# Mutating a minibinder against a shrimp protein

The target is the Oplophorus-luciferin 2-monooxygenase non-catalytic subunit from Penaeus vannamei.

Target sequence: MCVWVARAREPTGAVSVEPGVDALLGQTQRIFSDLPHLRYLLLSSNRLSEIPAGAIEFSGNGFLFLDQNNISKIAVGAITGLGDGEVQLNENSLTVLEEDVFGAFLSAGATLEIDDNPLGCGCEIAWLVTNSAYMSLISPGASCYDGELLANLDPTIYEDFC

Starting binder sequence: MLAELRAPLSASKGPQMVFALPNGSVLVVPIDEDDEDISEEEMERRVREAARESGIELSEEELERLVAEGLRALRSERRR

Computed backbone of the complex, before any changes:
């Protein structure tokens, strides 16, 4: 089990290899779970690319900041327990909003900030665009890869052709 | 090293704001129910105190960034 490479401060000037924040999320350690008092988790600007299953667990009313990373994938069950809190994902690399991941956030009432992601807006986004309650929880600047705002998409087109 | 990272996360009695730094360090700042109106100066004081208690050295640039991120998190418009 390669669960961690301990980050040691360079007390003697030796070069050390640091696993970084993604090691805290991607290892079997799962350090951001079973924390009943965790309310705000600030992971902005950390070069994260994927959030693995079981990585982050809130006990309800959670506020998660993942903006300004390189996230292209969030696993099912990666982020749980937000309640009606918030997840901020602005300025990442998401191309698909999978229903089984993001629908879990929205169905619990959490708000989702997803501006500046290169989202595909074909039928894969129909589940969101055709749900006005979910759309009310999405940041108004959320857009497709071509610049079209999600809020401007016509849900009847999705209902008719998906 | 994992026990050292989890100890401050598990010891808090009230709401926590947790910063995960790029080097894998974790900074835990206690938050009160009324903190959405916190001043920049008070946030800075709390971040400095948490860093001191955890033995984490912050440059002035890192400190300014964490303070700004903490204020933004508390003032998230979704809650008010």
């Amino acid at each position: 089990m390669c669960v961690w490479v301990a980050r040691a401060r360079e007390p003697t000037g030796a070069v050390s290899v640091e696993p970084g924040v993604d090691a805290l999320l991607g290892q079997t350690q799962r350090i951001f779970s079973d924390l009943p008092h965790l309310r705000y988790l600030l992971l902005s600007s950390n070069r994260l690319s994927e959030i693995p299953a079981g990585a982050i667990e809130f006990s309800g009313n959670g506020f998660l900041f993942l903006d300004q990373n390189n996230i292209s994938k969030i696993a099912v069950g990666a982020i749980t327990g937000l309640g009606d809190g918030e997840v901020q994902l602005n300025e990442n690399s998401l191309t698909v909003l999978e229903e089984d991941v993001f629908g879990a956030f929205l169905s619990a009432g959490a708000t989702l900030e997803i501006d500046d992601n290169p989202l595909g807006c074909g039928c894969e986004i129909a589940w969101l665009v055709t749900n006005s309650a979910y759309m009310s929880l999405i940041s108004p600047g959320a857009s497709c890869y071509d610049g079209e705002l999600l809020a401007n998409l016509d849900p009847t087109i999705y209902e008719d052709f998906c | 090293m994992l026990a050292e990272l989890r100890a401050p996360l598990s010891a808090s009695k009230g709401p926590q704001m947790v910063f995960a730094l790029p080097n894998g360090s974790v900074l835990v700042v206690p938050i009160d129910e009324d903190d959405e109106d916190i001043s920049e100066e008070e946030m800075e004081r709390r971040v400095r105190e948490a860093a001191r208690e955890s033995g984490i050295e912050l440059s002035e640039e890192e400190l300014e960034r964490l303070v700004a991120e903490g204020l933004r998190a508390l003032r998230s418009e979704r809650r008010r």

Nothing here comes from a laboratory: every structure and every outcome is a computational prediction.

## Round 1: R78M

The binder mutation R78M leaves the modelled interaction about as strong as before. Neither arginine nor methionine keeps up a contact with the target from this spot in the third helix, so the charge appears dispensable. The starting design remains the current lead.

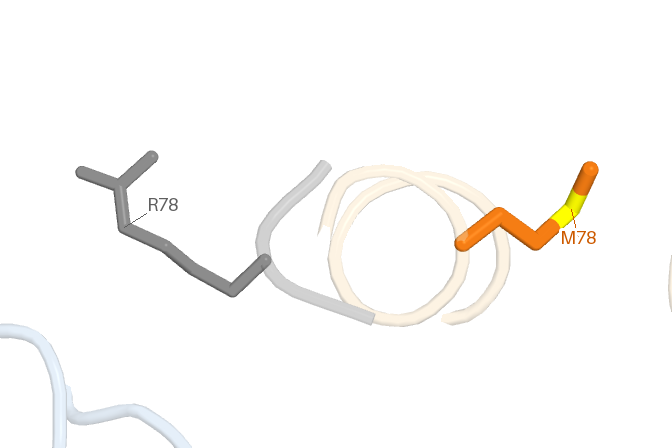
R78M, with the old side chain in gray and the new in orange; target residues, blue in the close-ups, are too distant to appear here. These views use one predicted model apiece and draw its polar contacts as dashes; the description keeps to bonds found in a majority of the models.

## Round 2: R79L

R79L, next along the helix, has no appreciable effect on predicted binding and is set aside. Leucine finds no lasting partner, and arginine had none. Elsewhere, binder R80 settles against target G85, while binder P15 leaves target R39.

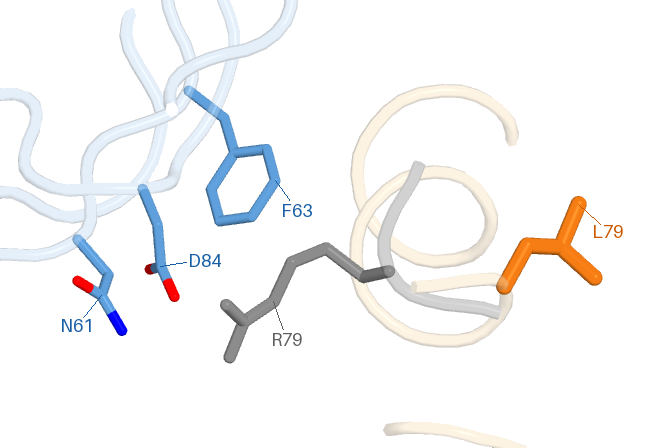
R79L near target N61, F63 and D84.

## Round 3: E77D

E77D is predicted to stabilize the complex. The glutamate, also in the third helix, had no persistent contact. Aspartate forms a salt bridge with target R39, hydrogen-bonds to target Y40, and rests against that tyrosine and target F63. Binder L5, Q16 and S76 also gain packing, with target L24, L38 and F63 respectively.

Both side chains are acidic, so the likely difference is geometry: one methylene shorter, aspartate seems to hold its carboxylate where the arginine and tyrosine can meet it. This variant becomes the current lead.

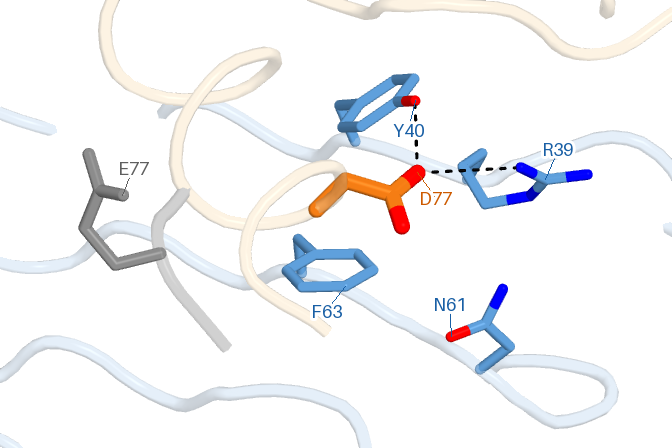
E77D with target R39, Y40, N61 and F63.

## Round 4: G14H

With G14H, predicted binding holds level and the lead is unchanged. Histidine only grazes target H37 from this loop position, as glycine did. Binder P8 picks up target W4, while the new packing of binder L5 and Q16 lapses.

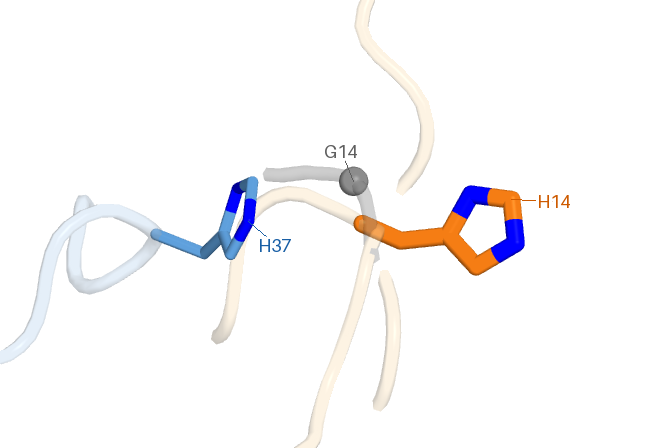
G14H beside target H37.

## Round 5: L74I

The modelled complex is about equally stable with L74I, which is not kept. Both isomers lie against target Y40 from the third helix, suggesting that the ring accepts either hydrophobic shape. Binder S76 loses touch with target F63 at no evident cost.

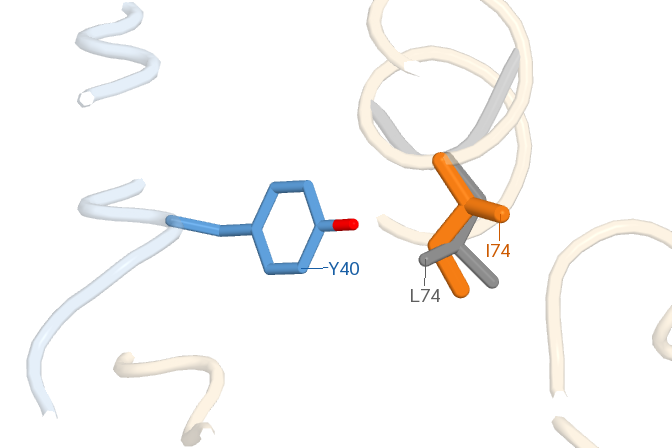
L74I against target Y40.

## Round 6: L9R and K13R

Together, L9R and K13R neither boost nor diminish predicted binding. In the first helix, L9 lay against target I31 and L35, while the backbone of loop residue K13 hydrogen-bonded to target H37. Neither arginine holds a contact.

The binder shifts, with its L5 trading target L24 and I31 for A6 and F32, and its R6 losing a hydrogen bond to the target I31 backbone. The new fit may offset the losses. Neither mutation is retained.

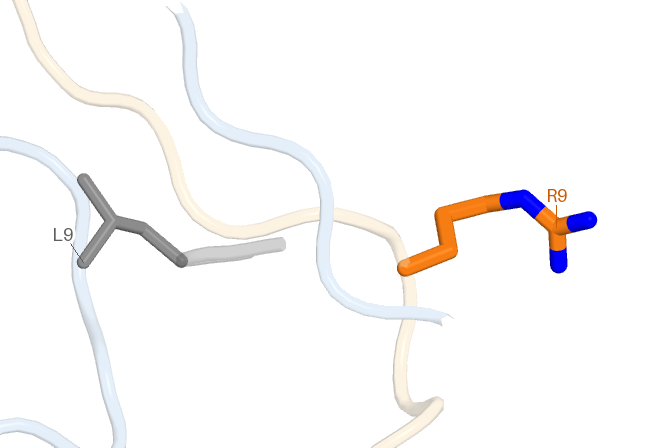
L9R, with no target residue near enough to be drawn.

## Round 7: L5V

L5V makes little difference to the modelled interaction, so leucine stays. It reaches from the first helix to target L24 and I31, whereas the shorter valine merely brushes I31. That hydrophobic packing seems to contribute little.

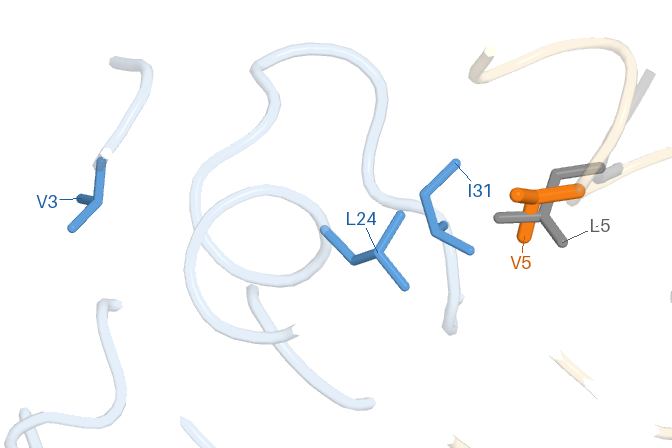
L5V with target V3, L24 and I31.

## Round 8: G14L

Predicted stability is essentially unchanged by G14L, and it is dropped. Like glycine and histidine, leucine only skims target H37, so bulk here appears to buy nothing. Farther away, binder E69 replaces binder R72 as a hydrogen-bond partner of target S44 and approaches the similarly charged target D67.

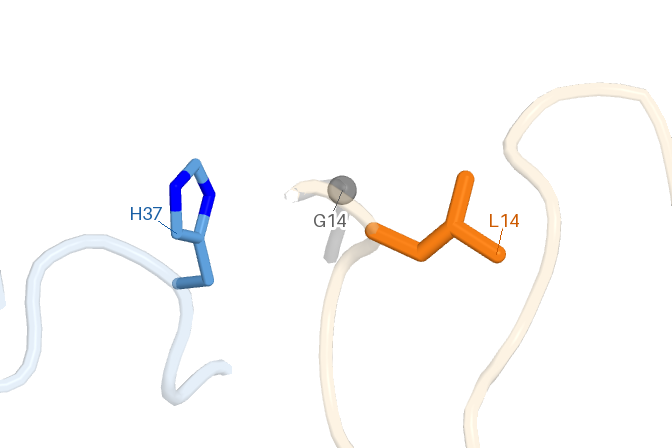
G14L beside target H37.

## Round 9: R80N

R80N leaves predicted binding where it was. The terminal arginine lay against target F63 and hydrogen-bonded to the backbone of target D84. Asparagine makes only glancing contacts, and binder K13 loses its bond to target H37. A flexible chain end may gain little from such interactions. The current lead still carries only E77D.

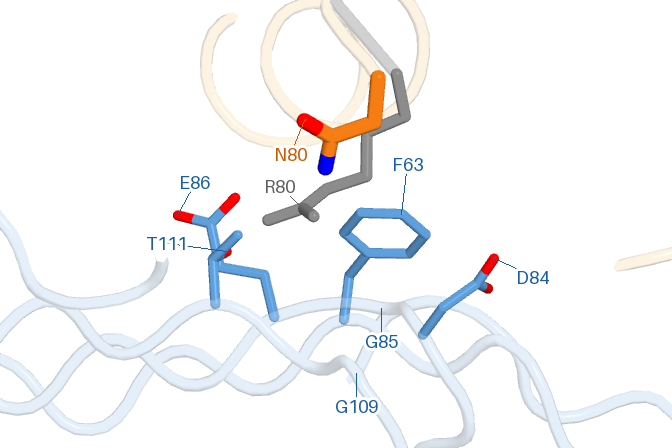
R80N among target F63, D84, G85, E86, G109 and T111.

## Round 10: M1S and F19L

The modelled interaction gets weaker with M1S and F19L, and both are discarded. Position 1 has no stable contact either way. Position 19 lies in the binder's first strand, which pairs with a target strand, and both phenylalanine and leucine meet target L42. The binder loses packing between its Q16 and target L38, and between its A20 and target L43.

The smaller leucine may seat the strand less well, but neither mutation is tested alone.

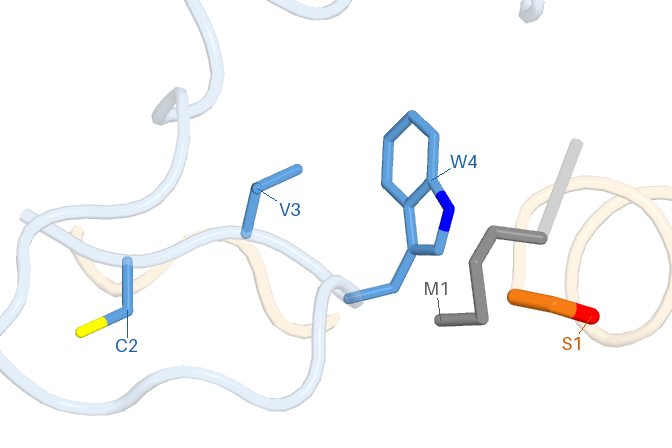
M1S near target C2, V3 and W4.

## Round 11: S10Q and M17F

Combining S10Q with M17F is predicted to boost binding. In the first helix, glutamine settles against target L35, which serine scarcely reached. In the first strand, phenylalanine keeps methionine's partners, target Y40 and L42, and its broad, rigid ring may cover them better.

Binder V26 now meets target L24, and binder E69 lies against target L42 and hydrogen-bonds to the target L43 backbone. Binder L5 leaves target L24, and backbone bonds from binder K13 and Q16 to target H37 disappear. The credit cannot be divided between the mutations, and both join the current lead.

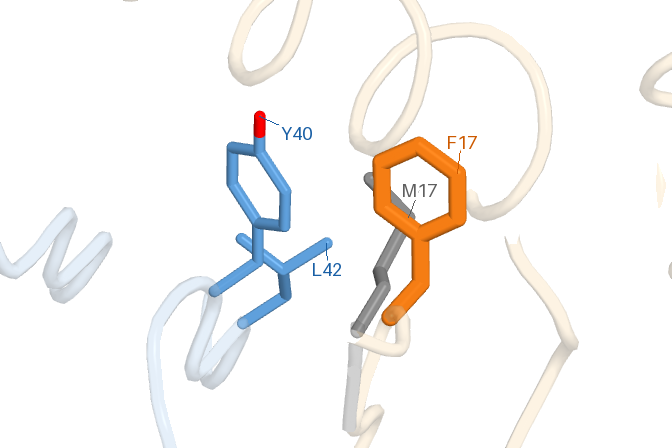
M17F against target Y40 and L42.

## Round 12: E4Q and E69I

E4Q with E69I is predicted to destabilize the complex severely. Position 4, in the first helix, has no regular partner before or after. In the third helix, E69 hydrogen-bonded to target S44 and to the backbone of target L43 and S44. Isoleucine preserves the packing with target L42 and S44 but cannot make those bonds. Binder V26 also leaves target L24. The pair is rejected.

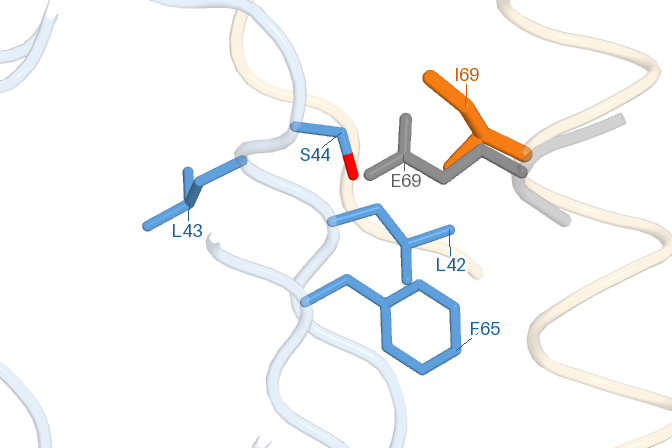
E69I, from the double mutant, with target L42, L43, S44 and F65.

## Round 13: E69I

On its own, E69I diminishes predicted binding, though less drastically, and E69 stays. The same hydrogen bonds and V26 contact vanish, along with the bond from binder R72 to target S44. Glutamate's polar contacts apparently outweigh any repulsion from nearby target D67. The steeper fall in round 12 suggests an added cost from E4Q in that combination, which the contacts do not explain.

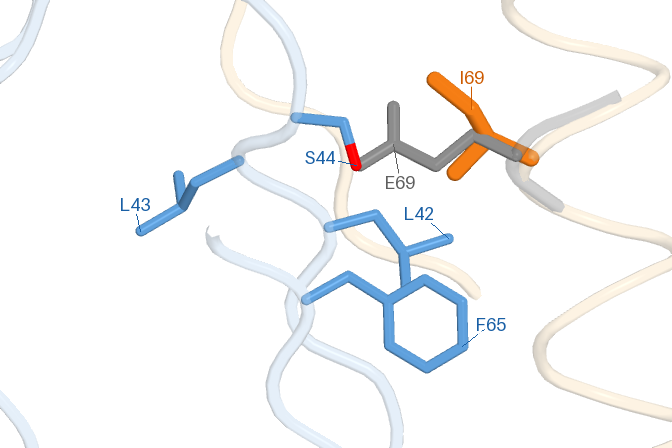
E69I alone, with target L42, L43, S44 and F65.

## Round 14: K13T

The modelled interaction becomes much weaker with K13T, so lysine is retained. Both residues only brush target H37. Binder V26 loses target L24, while binder G55, I56 and R80 find new contacts, leaving no obvious cause. Arginine was tolerated here alongside L9R in an earlier lead, so the loop may need a long, positive side chain or may accommodate threonine's branching poorly.

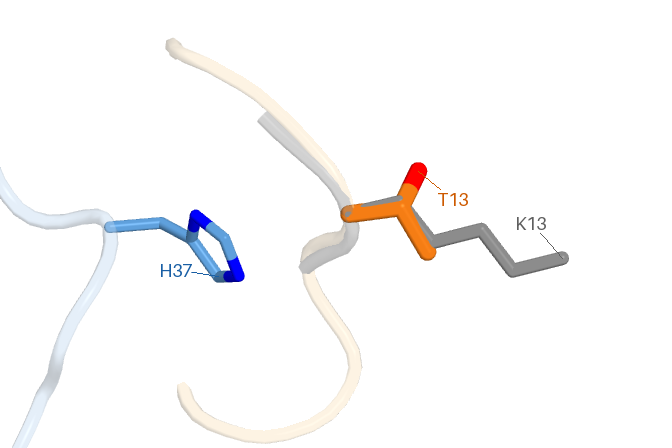
K13T beside target H37.

## Round 15: S12A

S12A strengthens the modelled interaction and enters the current lead. Alanine, like serine, makes only a faint contact with target H37, so the contacts do not account for the gain. Removing the hydroxyl may favor a better loop conformation.

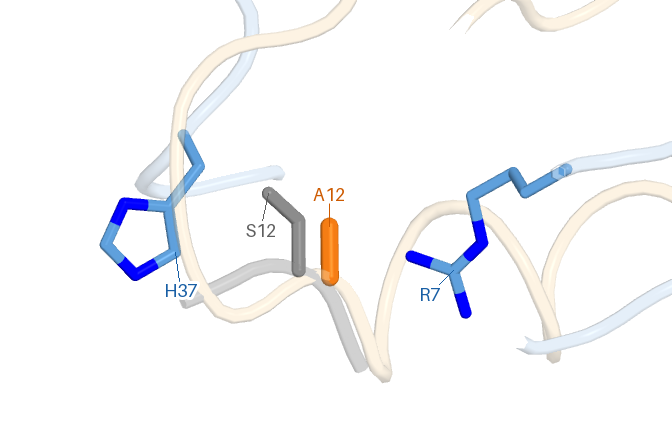
S12A near target R7 and H37.

## Round 16: N23S

No real change in predicted binding follows N23S, and it is not adopted. Both small polar residues sit in a binder loop at the fringe of target G20 and V21, apparently too loosely engaged to matter.

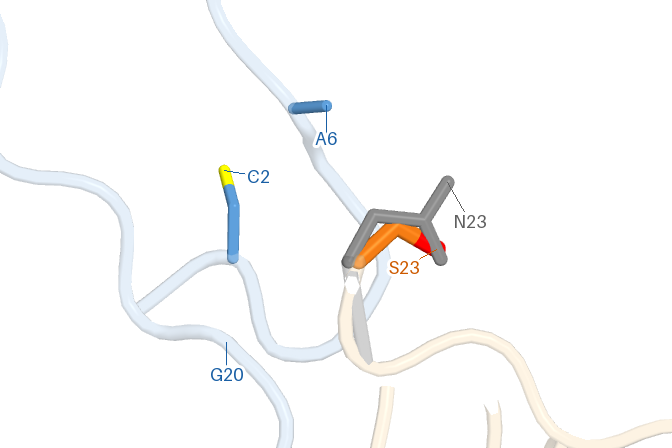
N23S near target C2, A6 and G20.

## The resulting design

The best design is the lead from round 15, carrying S10Q, S12A, M17F and E77D. Its interface is modelled with confidence, and it is predicted to bind far better than the starting design.

Final binder sequence: MLAELRAPLQAAKGPQFVFALPNGSVLVVPIDEDDEDISEEEMERRVREAARESGIELSEEELERLVAEGLRALRSDRRR

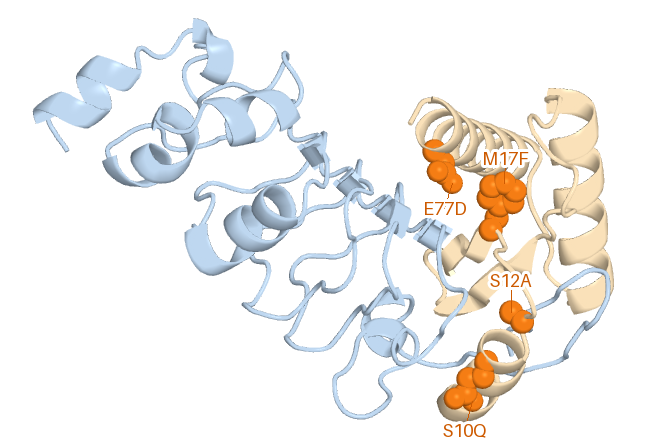
The final complex, with the target in pale blue, the binder in pale orange and the mutated side chains as orange spheres.

## What this target wants from a binder

The predictions favor a hydrophobic binder strand, F17 to A20, whose backbone pairs with target Y40 and L42. The best design has phenylalanine at binder positions 17 and 19, although each was assessed only alongside another mutation. Its first helix adds a hydrophobic L9 and a long Q10 against target L35, and R6 bonds to the neighboring target backbone.

On the binder's third helix, the predictions favor well-placed acids: a short aspartate at 77 for target R39 and Y40, and a hydrogen-bonding glutamate at 69 for target L43 and S44. Binder R72 pairs with target D67, and A73 supplies nonpolar contact with target L42 and F65.

In the binder loop before the strand, alanine is favored over serine at 12, and lysine over threonine at 13. The changes to avoid are K13T, E69I (especially with E4Q) and the combination of M1S and F19L. The substitutions tried at binder positions 5, 14, 23, 74 and 78 to 80 leave predicted binding largely unaffected.